# A minibinder against a Streptomyces DUF35 domain-containing protein

The starting design is a 69-residue minibinder that lays its strands against a DUF35 domain-containing protein from Streptomyces. All structures and binding outcomes here are computed, not measured.

Target sequence: MGSGNTWWAGPSGKTEGREALLRMMRRGGEHAEPALVVCRWCGADEFEVVARECFCVGCCLPLGVPNGWEDGFPGQFPWRLEPTAAPLPPATPGPRIRREEVCWCPGGHGVFETAVAYALEDGRVRGLTVGLRCPEDGTMHLYIDDARVVPVPS

Starting binder: MVKIKINKGTEFEGKFKIYIDEEEKEISVEVEDDIDARIYLLREEDGIVKYAIILEDKKGNRLYIKIEI

Predicted complex (target, then binder):
């Protein structure tokens, strides 16, 4: 098995923990520097995570990961992520309530600070990485690891 | 008390109904054909149950709904 769904210990302090999250996400070459995400609508900096989407705890604003970034580069929306790390699970018929796709840290917490990093090619987003940090215990997770960004056919 | 927050990421087209049972703290969703609906139990603790609903139309546009009961 390649890399699994792994959580790493990190500093419990807020500033040090956020720095550790950004370091975990750094890549060389054509990658932009990782950045922490703050909700543009309400200013919250914590998210609930499910089905490759991150929902702001304050106003439920999604990051738009599967359909493209709200703050993406011009002319690139909508996009989708190809499955290089955590593919979108197939839809299940019917109104079945699911828990298995909700993201939890090993300590049982479901709210995360979130950071994103883009892989760029000629100024266009080609890849996406999403990292999570549990603010309760400092554990960190590479939720989406350099997924390939492809355009949605018109 | 029921709290509902709705946020759309892109333009969504479709009809749906959400049924909320405050006593059992349960929800269900009805959608027209070609609308994908996924219901996630985000948290169940301290007398509060929190759900996320993701609706996706046939073009891939999503509507996001968070419900606390």
């Amino acid at each position: 098995m390649g890399s699994g769904n792994t959580w790493w210990a990190g500093p419990s302090g807020k500033t040090e923990g956020r720095e550790a999250l950004l370091r975990m996400m750094r890549r060389g070459g054509e990658h932009a520097e990782p950045a922490l995400v703050v909700c543009r609508w309400c200013g919250a900096d914590e998210f609930e995570v499910v089905a490759r989407e991150c929902f702001c705890v304050g106003c439920c604003l999604p990051l738009g990961v599967p359909n493209g970034w709200e703050d993406g580069f011009p002319g690139q929306f909508p996009w989708r992520l190809e499955p290089t790390a955590a593919p979108l699970p197939p839809a299940t018929p019917g109104p079945r309530i699911r828990r298995e796709e909700v993201c939890w840290c090993p300590g049982g917490h479901g709210v995360f600070e979130t950071a994103v990093a883009y892989a760029l090619e000629d100024g266009r987003v080609r890849g996406l990485t999403v990292g999570l940090r549990c603010p309760e215990d400092g554990t960190m997770h590479l939720y989406i690891d350099d997924a390939r960004v492809v355009p949605v056919p018109s | 008390m029921v709290k509902i927050k709705i946020n759309k990421g892109t333009e969504f087209e479709g009809k749906f109904k959400i049924y909320i049972d405050e006593e059992e703290k349960e929800i269900s969703v009805e959608v027209e054909d070609d609308i994908d609906a996924r219901i996630y139990l985000l948290r169940e603790e301290d007398g509060i149950v929190k759900y996320a609903i993701i609706l996706e139309d046939k073009k891939g546009n999503r509507l996001y709904i968070k419900i606390e009961i």

In strand 4, binder Ile39 and Leu41 form backbone hydrogen bonds with target Arg98, while Tyr40 and Leu42 rest on target Val50 and Val102. Binder Lys5, Asn7 and Tyr64 meet the target stretch from Phe55 to Pro62, and binder Lys50 and Lys66 form salt bridges with target Glu48.

Each candidate carries substitutions in the binder and is compared with the template, the best design so far.

## G60D

With G60D, predicted affinity is essentially unchanged. Neither glycine nor aspartate at this strand 6 position touches the target consistently, so the starting design remains the template.

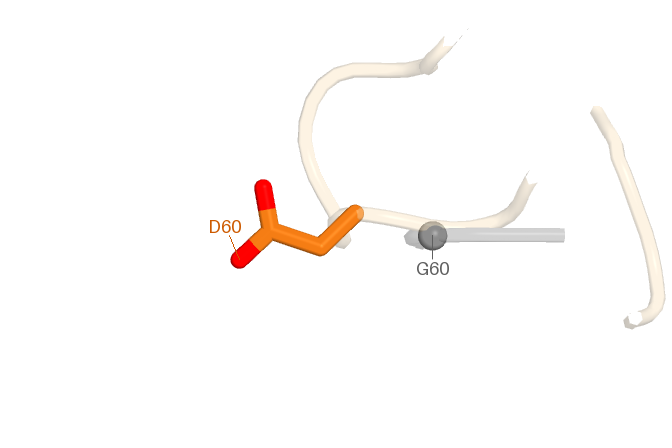
G60D has no target residue near enough to draw; close-ups show old side chains in gray, new ones in orange and target residues in blue. These views use one predicted model apiece and draw its polar contacts as dashes; the discussion ignores those that don't recur across predictions.

## R38N + Y51A

R38N + Y51A ranks worse and yields no reliable pose. Binder Arg38 lies against target Pro89 and Arg98, despite the like charge, and Tyr51 covers target Ile97. Both replacements are smaller, so lost packing is a plausible cause, though their effects cannot be separated.

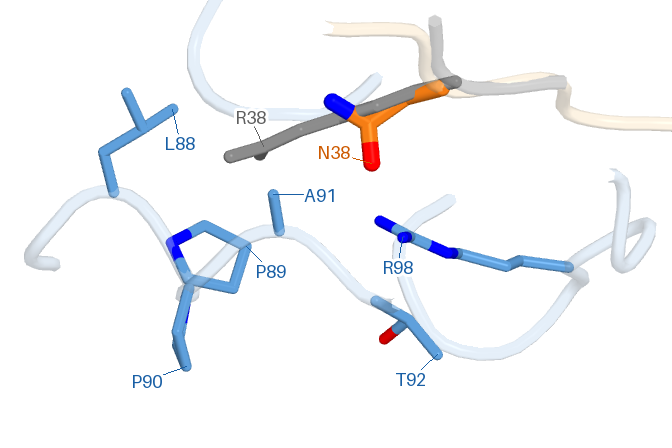
R38N, overlaid on the template's pose, with target Leu88, Pro89 and Arg98.

## Y40R + L41I

Y40R + L41I is inferior by the score, and its placement is uncertain. Binder Tyr40 spans target Val50, Ala51 and Val102 and hydrogen-bonds to Glu101. Arginine may suit that largely nonpolar surface poorly and would bring positive charge near target Arg98. Isoleucine also changes the shape that position 41 presents to target Arg99.

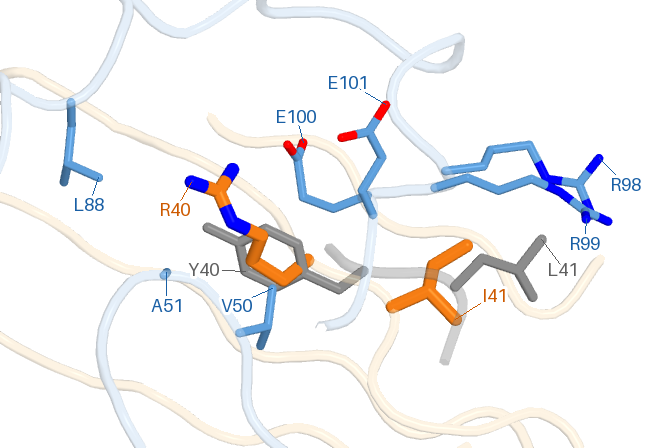
Y40R + L41I with target Val50, Ala51, Arg98, Arg99 and Glu101.

## A52L + Y64F

Predicted affinity increases with A52L + Y64F. Binder Leu52 reaches target Phe55, which alanine did not. Phe64 keeps the tyrosine's contacts with target Phe55 and Pro62, trading Glu53 for Leu61. The pose shifts, and binder Glu44 and Arg62 form salt bridges with target Arg99 and Glu53, respectively. Fuller hydrophobic burial of Phe55 probably contributes, and the pair enters the template.

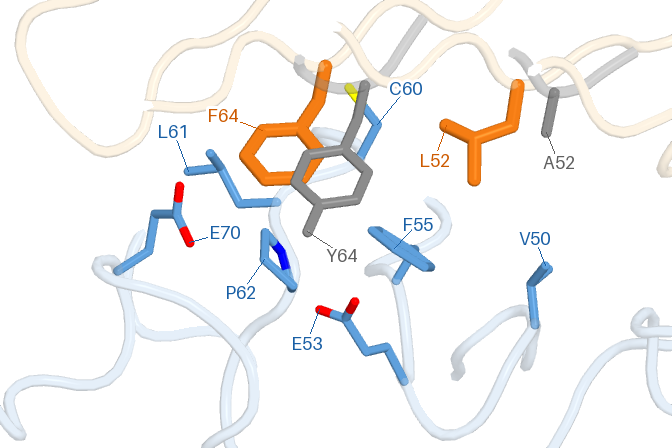
A52L + Y64F with target Glu53, Phe55, Leu61 and Pro62.

## Y51A + F64D

Y51A + F64D ranks far worse, with no trustworthy pose. It removes two binder rings, one from target Ile97 and one from target Phe55, Leu61 and Pro62. Burying aspartate among nonpolar groups is likely costly, but Y51A may share the blame.

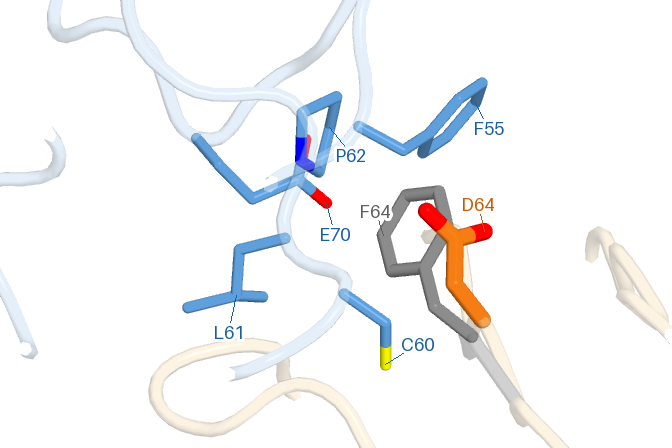
F64D, superimposed on the template's pose, with target Phe55, Leu61 and Pro62.

## Y40R + L42K

Predicted affinity decreases sharply for Y40R + L42K, and the complex cannot be modelled with confidence. Binder Tyr40 and Leu42 cover target Val50 and Val102 in the template. Two positive charges probably make poor partners for those valines.

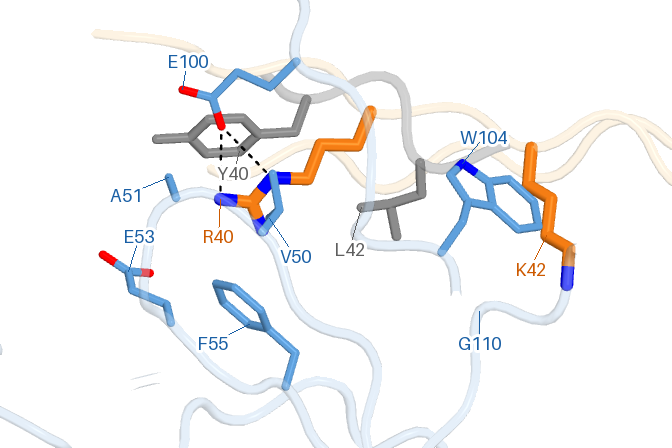
Y40R + L42K with target Val50, Ala51, Phe55 and Trp104.

## K5T + L41F

K5T + L41F is superior by the score. Binder Thr5 rests on target Cys59, replacing the lysine's backbone hydrogen bond to Gly58. Phe41 retains the backbone pairing with target Arg98 and the packing on Arg99, whose flat charged group can suit a ring.

As the pose shifts, binder Arg38, Ile39 and Arg43 gain contacts with target Leu88, Pro95 and Glu48, respectively. Binder Leu42 leaves target Val102, and the salt bridges from binder Glu44 and Lys50 disappear. The gain cannot be assigned to one substitution, and both are carried forward.

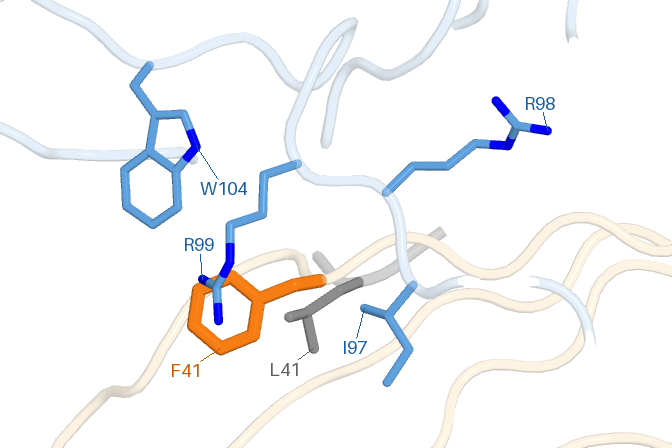
L41F with target Ile97, Arg98, Arg99 and Trp104.

## T5S + N7W + K66M

T5S + N7W + K66M is far inferior by the score. Binder Ser5 only grazes target Cys59 and Cys60, while Trp7 adds Pro62 to the asparagine's contacts. Met66 packs against target Phe55 and Cys60 but cannot reproduce the lysine's salt bridge with Glu48 or hydrogen bond to the Val57 backbone. The added packing apparently fails to repay these losses.

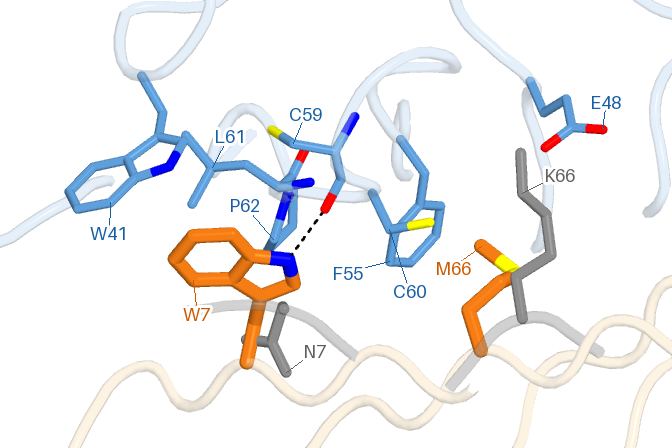
N7W and K66M with target Glu48, Phe55, Cys60, Leu61 and Pro62.

## I35V

I35V ranks better and joins the template. Neither side chain at this loop position makes lasting contact with the target. Binder Leu42 gains a contact with target Glu48, but the contacts do not clearly explain the result.

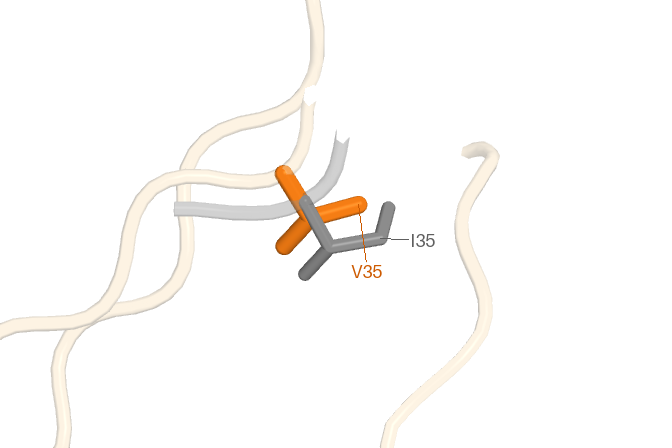
I35V, with no target residue close enough to show.

## I6R + N7Q + G9N

For I6R + N7Q + G9N, predicted affinity decreases steeply. Binder Arg6 brushes target Cys59, and Asn9 reaches target Trp41. Gln7 touches target Leu61 and Pro62 but lacks the hydrogen bond that Asn7 makes to the Cys59 backbone in this template. Binder Phe41 also loses target Trp104. The missing bond may matter, although three simultaneous changes blur the cause.

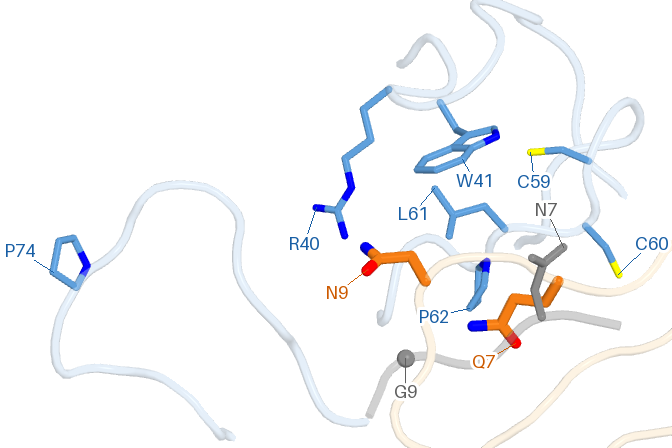
N7Q and G9N with target Trp41, Cys59, Leu61 and Pro62.

## K8L + G9H + R62T

K8L + G9H + R62T ranks much worse. Binder His9 gains target Trp41, while Leu8 gives up the lysine's faint contact with target Leu61. Thr62, short and uncharged, loses the salt bridge to target Glu53. That is the clearest loss and a possible explanation.

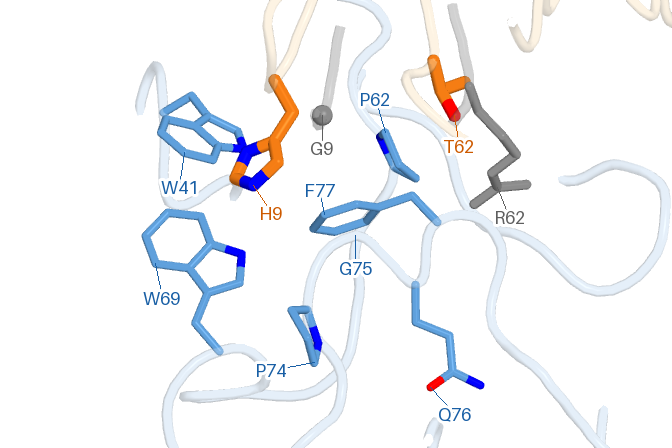
G9H and R62T with target Trp41, Pro62, Trp69 and Phe77.

## N7Q

N7Q alone is markedly inferior by the score. Glutamine again touches target Leu61 and Pro62 without bonding to the Cys59 backbone, and binder Leu42 loses target Glu48. One extra methylene apparently carries the amide past its partner. This substitution could by itself account for the decline with I6R + N7Q + G9N.

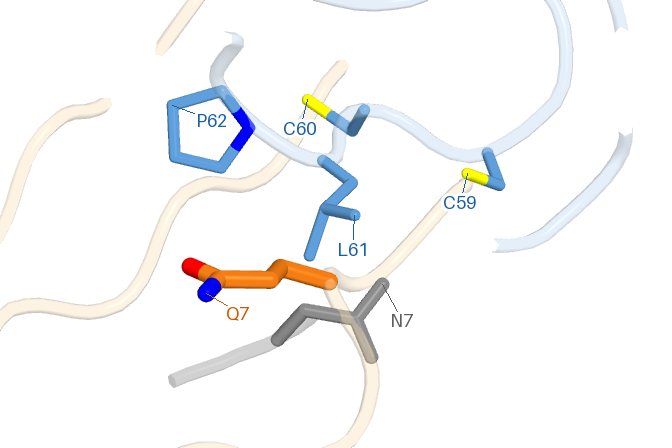
N7Q with target Cys59, Cys60, Leu61 and Pro62.

## G9Y + R38S + R43H

With G9Y + R38S + R43H, predicted affinity increases. Where glycine made no steady contact, binder Tyr9 lies against target Trp41, Leu61 and Pro62 and hydrogen-bonds to the Pro62 backbone. Ser38 gives up packing but removes a positive charge beside target Arg98. His43 exchanges the salt bridge with target Glu48 for a hydrogen bond and reaches Gly110 and Val111.

Each change could help, even though binder Glu45 now approaches the like-charged target Glu136. All three enter the template.

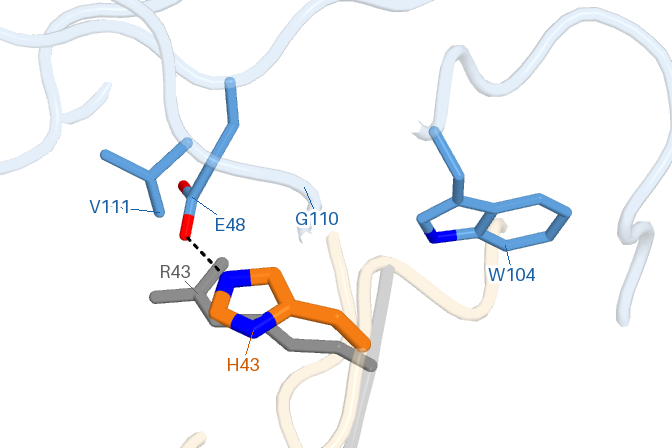
R43H with target Glu48, Trp104, Gly110 and Val111.

## K8E + F64L

K8E + F64L ranks worse. Binder Glu8 and Leu64 both lose touch with target Leu61, although Leu64 keeps Phe55, Cys60 and Pro62. Binder Tyr9 loses its hydrogen bond, and Ile54 leaves target Phe55. Leucine may fill this patch less fully than phenylalanine, but K8E could also contribute.

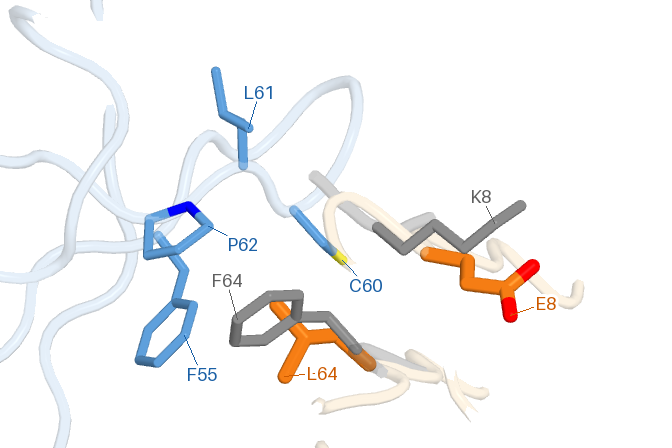
K8E + F64L with target Phe55, Cys60, Leu61 and Pro62.

## I39W + H43G

Predicted affinity decreases greatly with I39W + H43G. Binder Trp39 meets target Gly94 instead of Pro95 and Ile97, and Gly43 abandons the histidine's contacts, only skimming target Trp104. The pose shifts, and strand 4 loses its backbone hydrogen bonds to target Arg98 and Trp104. Extra bulk at one end and missing support at the other probably unseat the strand.

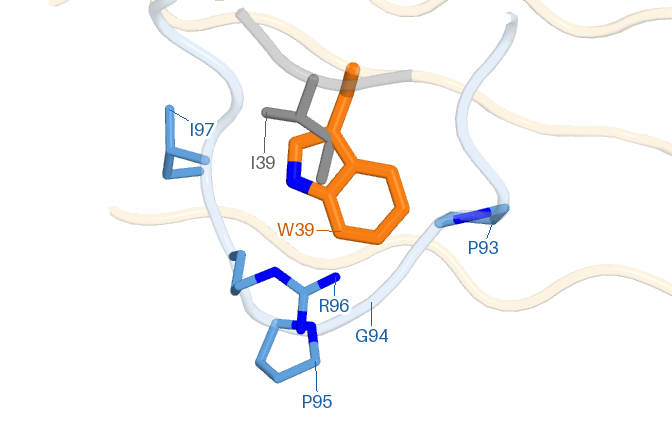
I39W with target Gly94, Pro95, Arg96 and Ile97.

## N7T + L42V

N7T + L42V is far inferior by the score and gives no dependable pose. Threonine may be too short to reproduce binder Asn7's bond to target Cys59. Valine shortens binder Leu42, which touches target Glu48 and makes a backbone hydrogen bond with Trp104. Either change could be responsible.

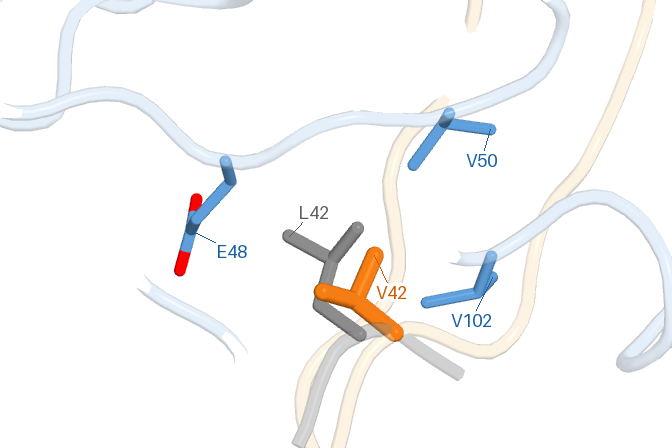
L42V with target Glu48, Val50 and Val102.

## Y9P + H43R

Y9P + H43R ranks far worse. Binder Pro9 keeps only target Leu61, losing Trp41 and Pro62, and may constrain its loop. Arg43 restores the salt bridge with target Glu48 but leaves Gly110 and Val111. Regaining that bridge and relieving the charge clash at binder Glu45 evidently do not compensate.

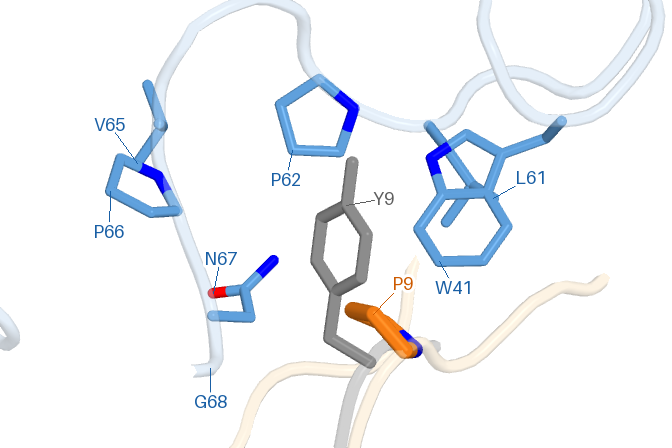
Y9P with target Trp41, Leu61 and Pro62.

## The final design and what the target favors

The best design carries K5T + G9Y + I35V + R38S + L41F + R43H + A52L + Y64F. It ranks far better than the start, and its interface is predicted with confidence.

Final binder: MVKITINKYTEFEGKFKIYIDEEEKEISVEVEDDVDASIYFLHEEDGIVKYLIILEDKKGNRLFIKIEI

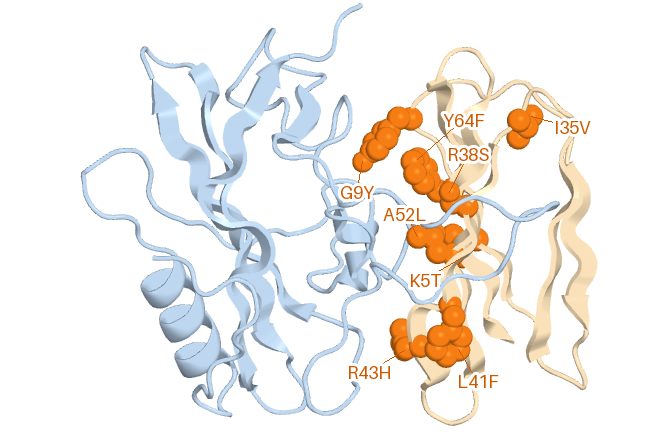
The final complex, with the target pale blue, the binder pale orange and side chains that differ from the start as orange spheres.

The predictions favor a binder whose strand 4 stays hydrogen-bonded to target Arg98 and Trp104. Along it, Ile39 fits target Pro95 and Ile97, Tyr40 covers Val50 and Val102, Phe41 meets Arg99 and Trp104, and Leu42 and His43 contact Glu48. Binder Tyr51 adds cover for target Ile97.

Around target Phe55, Leu61 and Pro62, they favor nonpolar binder residues: Leu52, Ile54 and an aromatic Phe64. Binder Tyr9 extends this patch to target Trp41, and Thr5 rests on Cys59 and Cys60. The favored polar partners are binder Asn7 for the target Cys59 backbone, Arg62 for Glu53 and Lys66 for Glu48.

The predictions argue against replacing binder Asn7, where even glutamine is costly. They also disfavor charge at binder positions 40, 42 and 64, extra bulk at 39, proline at 9, stripping the side chains at 43 or 51, and neutralizing 62 or 66. These latter cautions come from combined substitutions, so each is less certain on its own.